The target is 4a-hydroxytetrahydrobiopterin dehydratase from a Nitrospirota bacterium.

Target sequence: METAMDSGWIESGSAIEREFTFSSYLDGAKFAATVAEKAEEVAHHPDIVIGYKKVKIITTTHDRGDTVTQKDINLANEIDTLYQAG

Starting minibinder sequence: RDNYSPDEQPLFLFIDKRRGRLVSELRTADGRLLKRGVARYSRRNIRRAVLEMILAAAAVDPSKPLYVVFNPLN

The two are predicted to dock like this:
Amino acid sequence: METAMDSGWIESGSAIEREFTFSSYLDGAKFAATVAEKAEEVAHHPDIVIGYKKVKIITTTHDRGDTVTQKDINLANEIDTLYQAG
Amino acid sequence: RDNYSPDEQPLFLFIDKRRGRLVSELRTADGRLLKRGVARYSRRNIRRAVLEMILAAAAVDPSKPLYVVFNPLN
Repeated sequence: METAMDSGWIESGSAIEREFTFSSYLDGAKFAATVAEKAEEVAHHPDIVIGYKKVKIITTTHDRGDTVTQKDINLANEIDTLYQAG
Repeated sequence: RDNYSPDEQPLFLFIDKRRGRLVSELRTADGRLLKRGVARYSRRNIRRAVLEMILAAAAVDPSKPLYVVFNPLN
């Protein structure tokens, strides 16, 4: 049985992921860059997929055999805050 | 034109840190290299540097989605 976080993040294999929506490609690109900045600050980097008016963030801990750890959960919470702040 | 087709294959933008620089490779889904990029890296400019790399990559083919991968898979 798949377990999902209440914040809109879902388990996908050995990672968690969430898709965010935007009013333009540029806004999505700006969000992706802001996420990359946060990832650098916390030294934990996700994969970022930029599509038309949407951005999907995928995070896992590679040095633990590709498994979801507290680092991924903390990053997911930070990313949610960045999205809500606009 | 800024139109996108949701059915078109994405381009992949691989970004890696090397010796205080961001290095990027833009590739097709079948692995063909389209473009390389290099930008200076610092904590104060990382967001701008990444944004510029994303926008430069998107400009190569604006009709395709862009998959940004940090720490390239090879």

All structures here are computed, and every verdict on binding is a prediction drawn from a modelled interface, not a measurement.

## Position 65

Pro65→Glu, in the loop leading into the binder's fourth strand, is predicted to bind more tightly than the starting design. The proline only grazes the target's Ile50, whereas the glutamate lies against the target's Val49. A longer, more flexible residue may settle more easily beside this target strand. The variant becomes the template, the design on which further substitutions are made and against which they are judged.

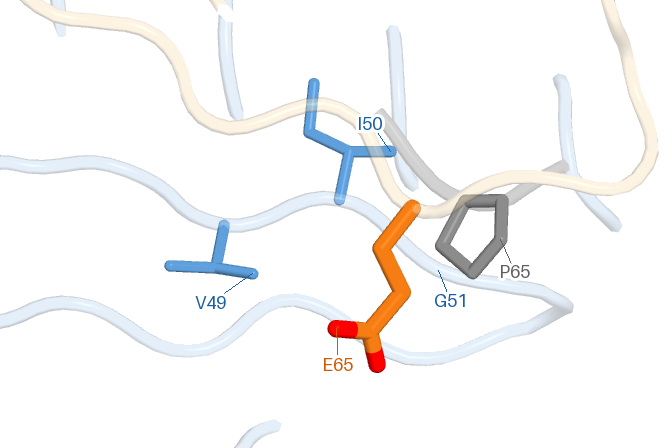
Pro65→Glu beside target Val49, Ile50 and Gly51, with the old side chain in gray, the new one in orange and target residues in blue. In every panel, a dashed line is a polar contact in that particular model; the description keeps to bonds found in a majority of the models.

## Position 70

Phe70→Ser, on the binder's fourth strand, gives a predicted loss. The phenylalanine rests against the target's His45, which the serine scarcely reaches. A small hydroxyl group probably cannot replace the broad surface that an aromatic ring offers a histidine. Phe70 stays.

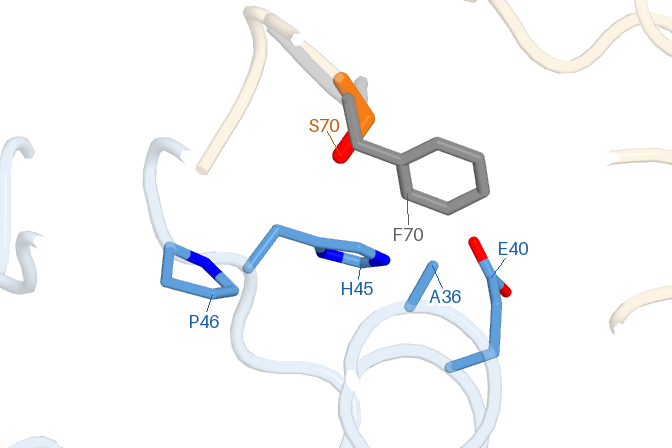
Phe70→Ser with target Ala36, Glu40, His45 and Pro46.

## Position 47

Arg47→His, in the binder's helix, is predicted to be severely damaging. The arginine lies across the target's Ala33, Thr34 and Glu37 and forms a salt bridge with Glu37. Histidine touches the same residues and adds hydrogen bonding to Thr34, but the salt bridge disappears. A shorter, mostly neutral side chain appears to be a poor partner for this acidic stretch of helix, and the template is unchanged.

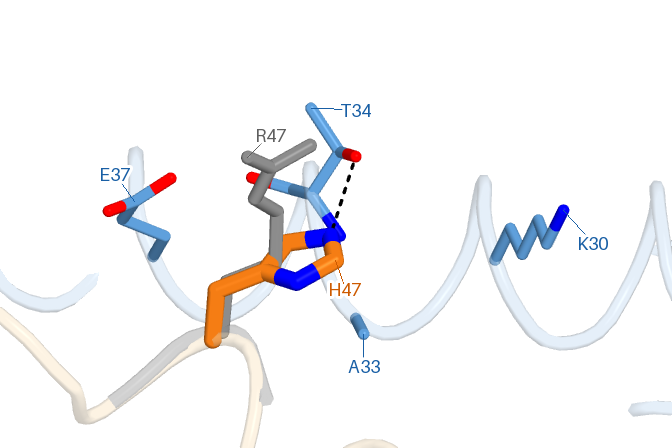
Arg47→His facing target Lys30, Ala33, Thr34 and Glu37.

## Positions 66 and 74

The variant combining Leu66→Trp and Asn74→Asp is predicted to bind much more weakly. On the binder's fourth strand, tryptophan keeps the leucine's backbone hydrogen bonding to target Ile50 and adds packing against Ile50 and Tyr25. At the binder's C-terminus, aspartate gives up the asparagine's faint contact with target His45. The bulky ring may fit awkwardly, or the added charge may be unwelcome, but the two effects cannot be separated. Neither substitution is kept.

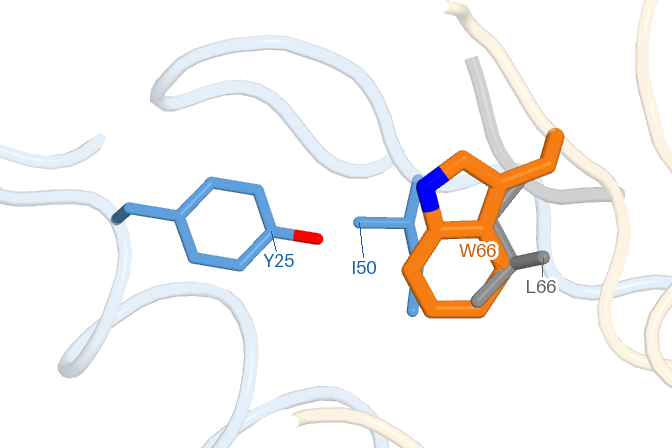
Leu66→Trp next to target Tyr25 and Ile50.

## Positions 47 and 74

Arg47→Glu together with Asn74→Gly brings a large predicted loss. The binder's new glutamate still lies on the target helix and hydrogen-bonds to its Thr34, but it puts a negative charge close to target Glu37, where there was a salt bridge. The terminal glycine makes no lasting contact. Repulsion is a plausible cause, given the histidine result, although the glycine may contribute. Both are discarded.

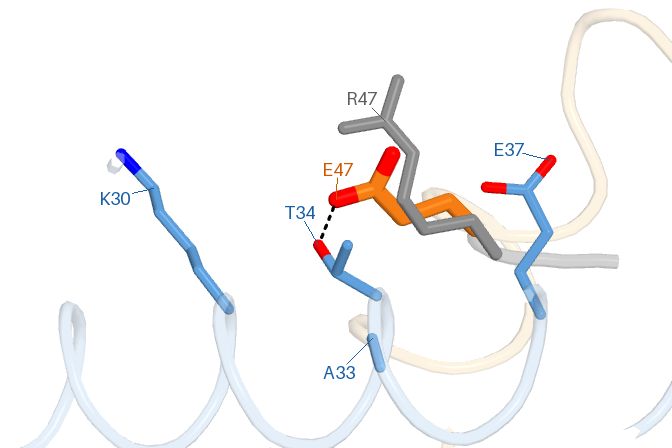
Arg47→Glu opposite target Lys30, Ala33, Thr34 and Glu37.

## Position 51

Leu51→Val, in the binder's helix, is predicted to be very harmful. Leucine covers the target's Ala29 and Lys30, while valine touches Lys30 and Ala33. Nearby, the binder's Ile46 and Arg47 lose packing against target Glu40 and Glu37, respectively. Valine is shorter and less favorable in a helix, so it may alter how the two helices sit together. The template retains leucine.

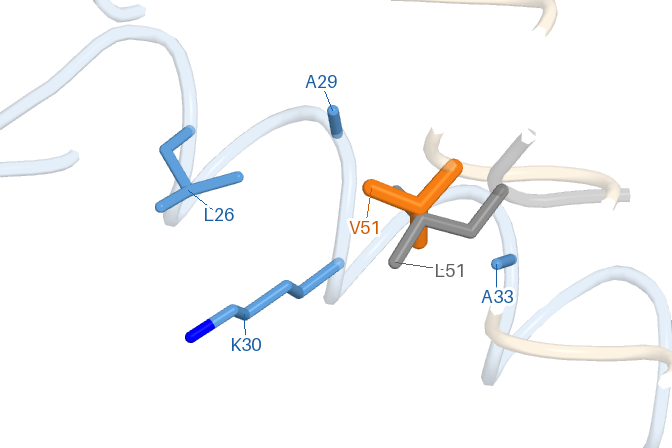
Leu51→Val with target Leu26, Ala29, Lys30 and Ala33.

## Positions 47 and 49

Making Arg47→Lys and Ala49→Val in the binder's helix is predicted to be advantageous. Lysine preserves the arginine's packing on target Ala33, Thr34 and Glu37, along with the salt bridge. Binder position 49 has no persistent target contact as either alanine or valine. Elsewhere, the binder's Arg43 comes to rest on target Glu40 and Glu41, and its Ile46 shifts from target Glu37 to Ala36.

Neither substitution can take sole credit, but lysine evidently suits a place where a long, positive side chain seems to matter. Both enter the template.

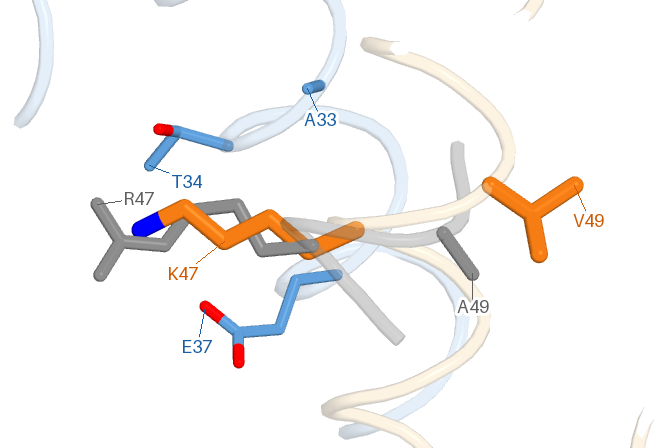
Arg47→Lys and Ala49→Val, with target Ala33, Thr34 and Glu37.

## Positions 43 and 46

The pair Arg43→Lys and Ile46→Leu is predicted to be tolerated, with essentially no change in binding. In the loop before the binder's helix, lysine only brushes target Glu37 and Glu41, where arginine lay against Glu40 and Glu41. In the helix, leucine keeps the isoleucine's contact with target Glu40 but leaves Ala36. Each substitution conserves its chemical class, which may explain why the thinner contacts cost so little. The template stays as it is.

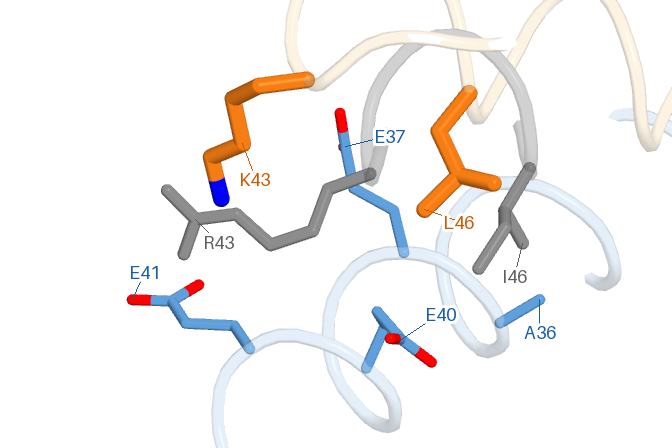
Ile46→Leu and Arg43→Lys near target Ala36, Glu37, Glu40 and Glu41.

## Positions 51 and 68

With Leu51→Val and Val68→Trp, the binder is predicted to bind far more weakly. Valine at binder position 51 leaves target Ala29 and Lys30 and hardly meets Ala33. On the fourth strand, tryptophan maintains the packing and backbone hydrogen bonding to target Ile48 and extends to Ala32 and Ala36. Since Leu51→Val was already very costly alone on an earlier template, the tryptophan cannot be blamed with confidence, but its wider reach does not rescue the variant. Neither is carried forward.

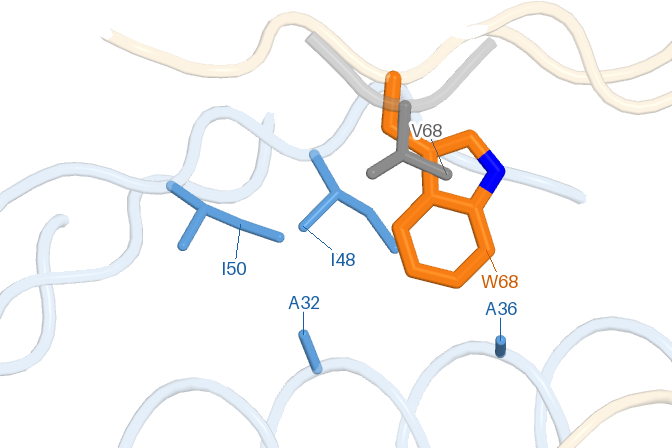
Val68→Trp among target Ala32, Ala36, Ile48 and Ile50.

## Position 46

On its own, Ile46→Leu is predicted to be harmless, though no better than the template. The binder's leucine again holds on to target Glu40 and loses Ala36. This position apparently accepts either shape of aliphatic side chain, and the similar result with Arg43→Lys included suggests that the lysine made little difference. Ile46 remains.

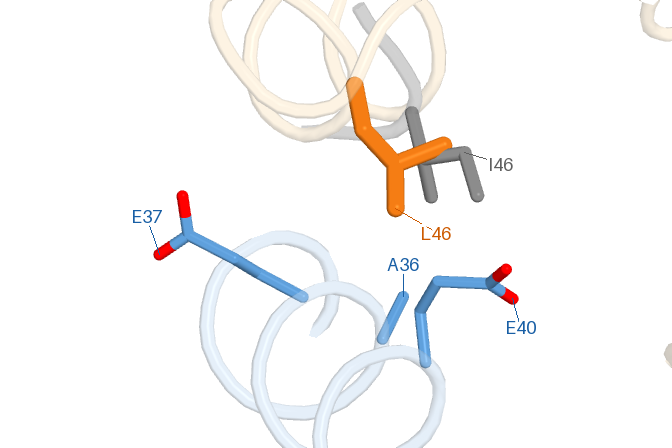
Ile46→Leu beside target Ala36, Glu37 and Glu40.

## Position 66

Leu66→Ile leaves predicted binding about where it was. The binder's isoleucine keeps the backbone hydrogen bonding to target Ile50 but loses the side-chain packing that leucine makes there in this template. Next door, binder Glu65 gains contact with target Gly51 and a salt bridge to Lys54. These shifts may offset each other, and isoleucine is generally comfortable in a strand. The substitution is not adopted.

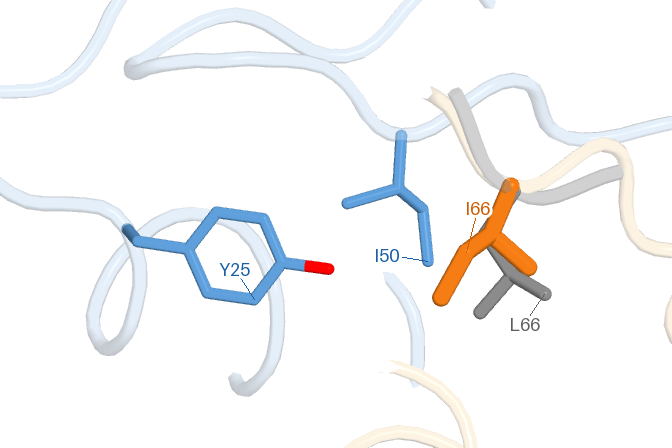
Leu66→Ile alongside target Tyr25 and Ile50.

## Position 68

Val68→Thr, on the binder's fourth strand, is predicted to be harmful. Backbone pairing with target Ile48 survives, but the valine's packing against that residue gives way to an extra hydrogen bond to its backbone. Threonine has nearly the same shape as valine, so the likely cost is a polar hydroxyl replacing a methyl group in nonpolar surroundings. Valine is retained.

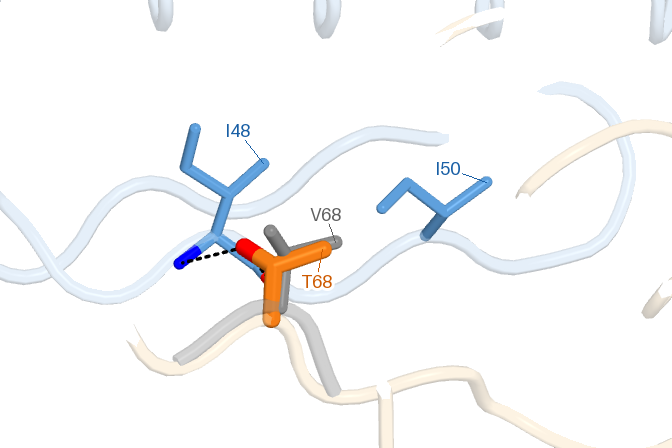
Val68→Thr with target Ile48 and Ile50.

## Positions 17 and 55

A large predicted loss follows Lys17→Glu combined with Leu55→Gln. On the binder's first strand, the charge reversal removes a salt bridge to target Glu40 and leaves no stable contact. In the binder's helix, glutamine only skims target Leu26, against which the leucine was packed. Losing either the charge pair or the hydrophobic contact could account for the result, and their shares are unknown. The template keeps both original residues.

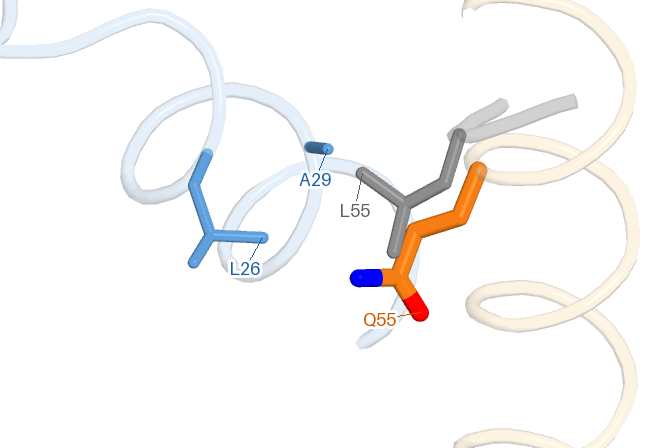
Leu55→Gln near target Leu26 and Ala29.

## Position 47

Lys47→Asn is predicted to weaken binding greatly. The binder's asparagine hydrogen-bonds to target Thr34 and Glu37, but the salt bridge is gone and packing shrinks to Ala33. As with histidine, neutral hydrogen bonds seem unable to stand in for a long side chain that carries positive charge toward Glu37. Lysine stays in place.

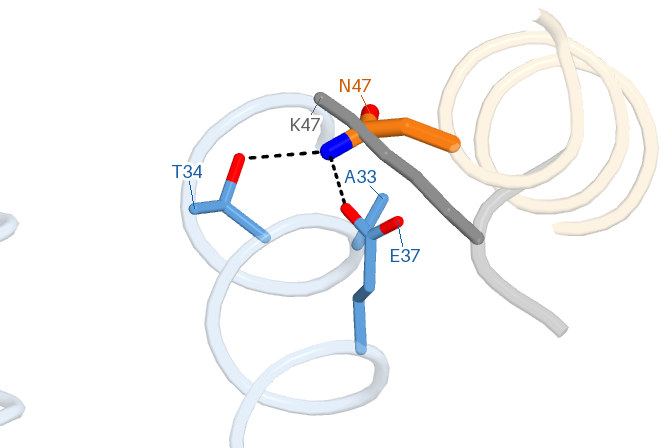
Lys47→Asn facing target Ala33, Thr34 and Glu37.

## Positions 46 and 68

Ile46→Arg paired with Val68→Lys is predicted to be highly damaging. The binder's arginine makes only glancing contact with target Glu37 and Glu40, where isoleucine sat against Ala36 and Glu40. The lysine retains the valine's packing and backbone pairing with target Ile48. Both substitutions put a charge in place of a compact hydrophobic group, and this variant alone cannot say which matters more. Both are dropped.

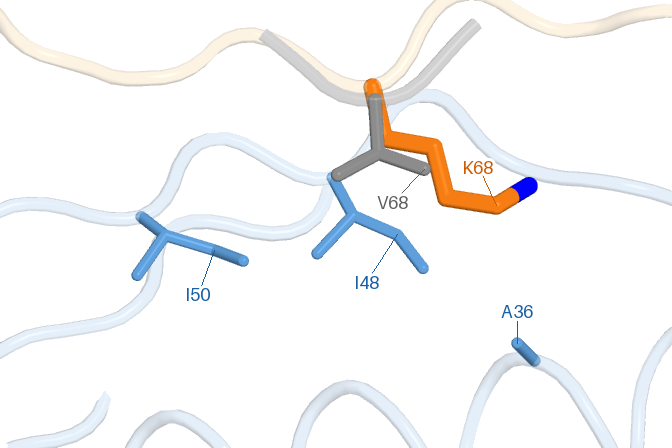
Val68→Lys with target Ala36, Ile48 and Ile50.

## Position 46

Taken alone, Ile46→Arg is predicted to bind much more weakly than the template. This is so even though the binder's arginine forms a salt bridge with target Glu37 and still lies against Glu40. Leaving target Ala36 is unlikely to be the whole reason, because leucine does the same without penalty. More probably, the position needs a nonpolar side chain of moderate size despite its acidic neighbors.

Arginine could by itself explain the preceding variant, so the effect of Val68→Lys remains open. The template keeps Ile46.

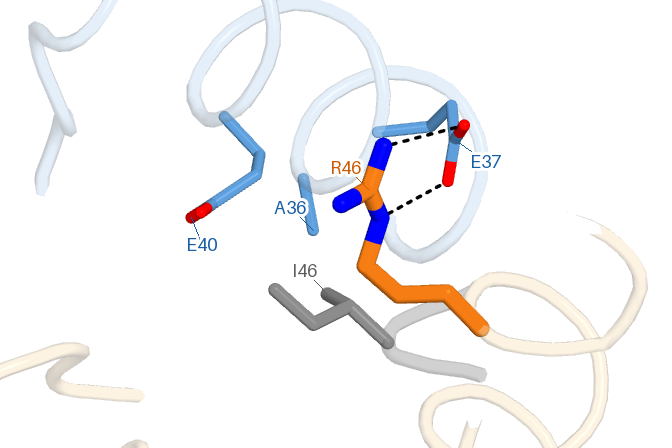
Ile46→Arg next to target Ala36, Glu37 and Glu40.

## Position 71

Asn71→Ile, on the binder's fourth strand, yields a predicted gain. Neither residue makes sustained contact with the target, so direct contacts do not explain it. Elsewhere, binder Ile46, Glu65 and Tyr67 pick up target Glu37, Gly51 and Asp47, respectively, while binder Tyr41 and Arg43 let go of Glu40, but similar shifts occur in variants that do not improve. Isoleucine favors strands more than asparagine does and may steady this part of the binder. The substitution is kept.

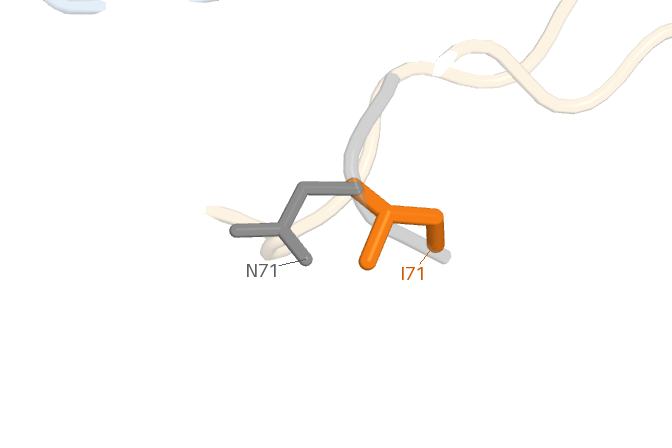
Asn71→Ile, with no target residue close enough to be drawn.

## The final design

The last template is the best design overall. It carries Arg47→Lys, Ala49→Val, Pro65→Glu and Asn71→Ile, and is predicted to bind far more tightly than the starting design, with a confidently modelled interface.

Final sequence: RDNYSPDEQPLFLFIDKRRGRLVSELRTADGRLLKRGVARYSRRNIKRVVLEMILAAAAVDPSKELYVVFIPLN

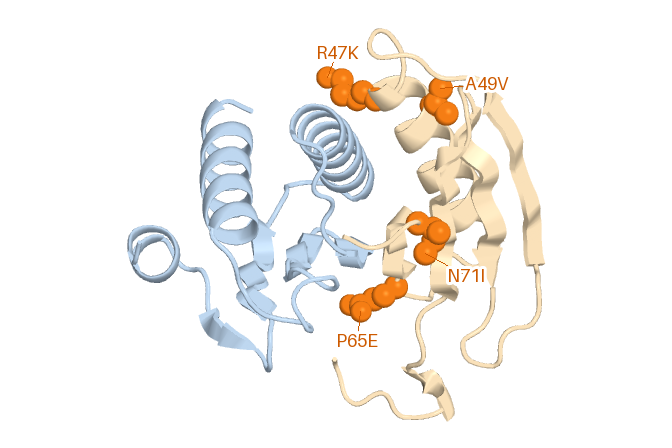
The whole final complex, with the target in pale blue, the binder in pale orange and the side chains that differ from the start as orange spheres.

## What the target wants

The predictions favor a binder that lays a helix against the target's helix and pairs a strand with the target's Ile48 to Ile50. On the binder's helix, position 47 calls for lysine or arginine near target Glu37, although the final model shows close contact there without a salt bridge. Position 46 suits isoleucine or leucine, and position 51 prefers leucine to valine over target Ala29 and Lys30. Binder Leu55 against target Leu26 and binder Lys17 opposite target Glu40 are worth preserving, though they were tested only together.

Along the binder's fourth strand, positions 66 and 68 supply the backbone pairing. The models favor leucine or isoleucine at 66, valine over threonine at 68, and phenylalanine over serine at 70, against target His45. Glutamate is preferred to proline at binder position 65, where it finally reaches target Val49, Gly51 and Lys54. Isoleucine is favored at 71, apparently through an indirect effect.

The changes the predictions discourage are removing the positive charge at binder position 47, shortening the side chains at 51 and 70, and putting arginine at 46 or a hydroxyl at 68. A new hydrogen bond or salt bridge does not ensure tighter predicted binding when it displaces the chemistry that a position already suits.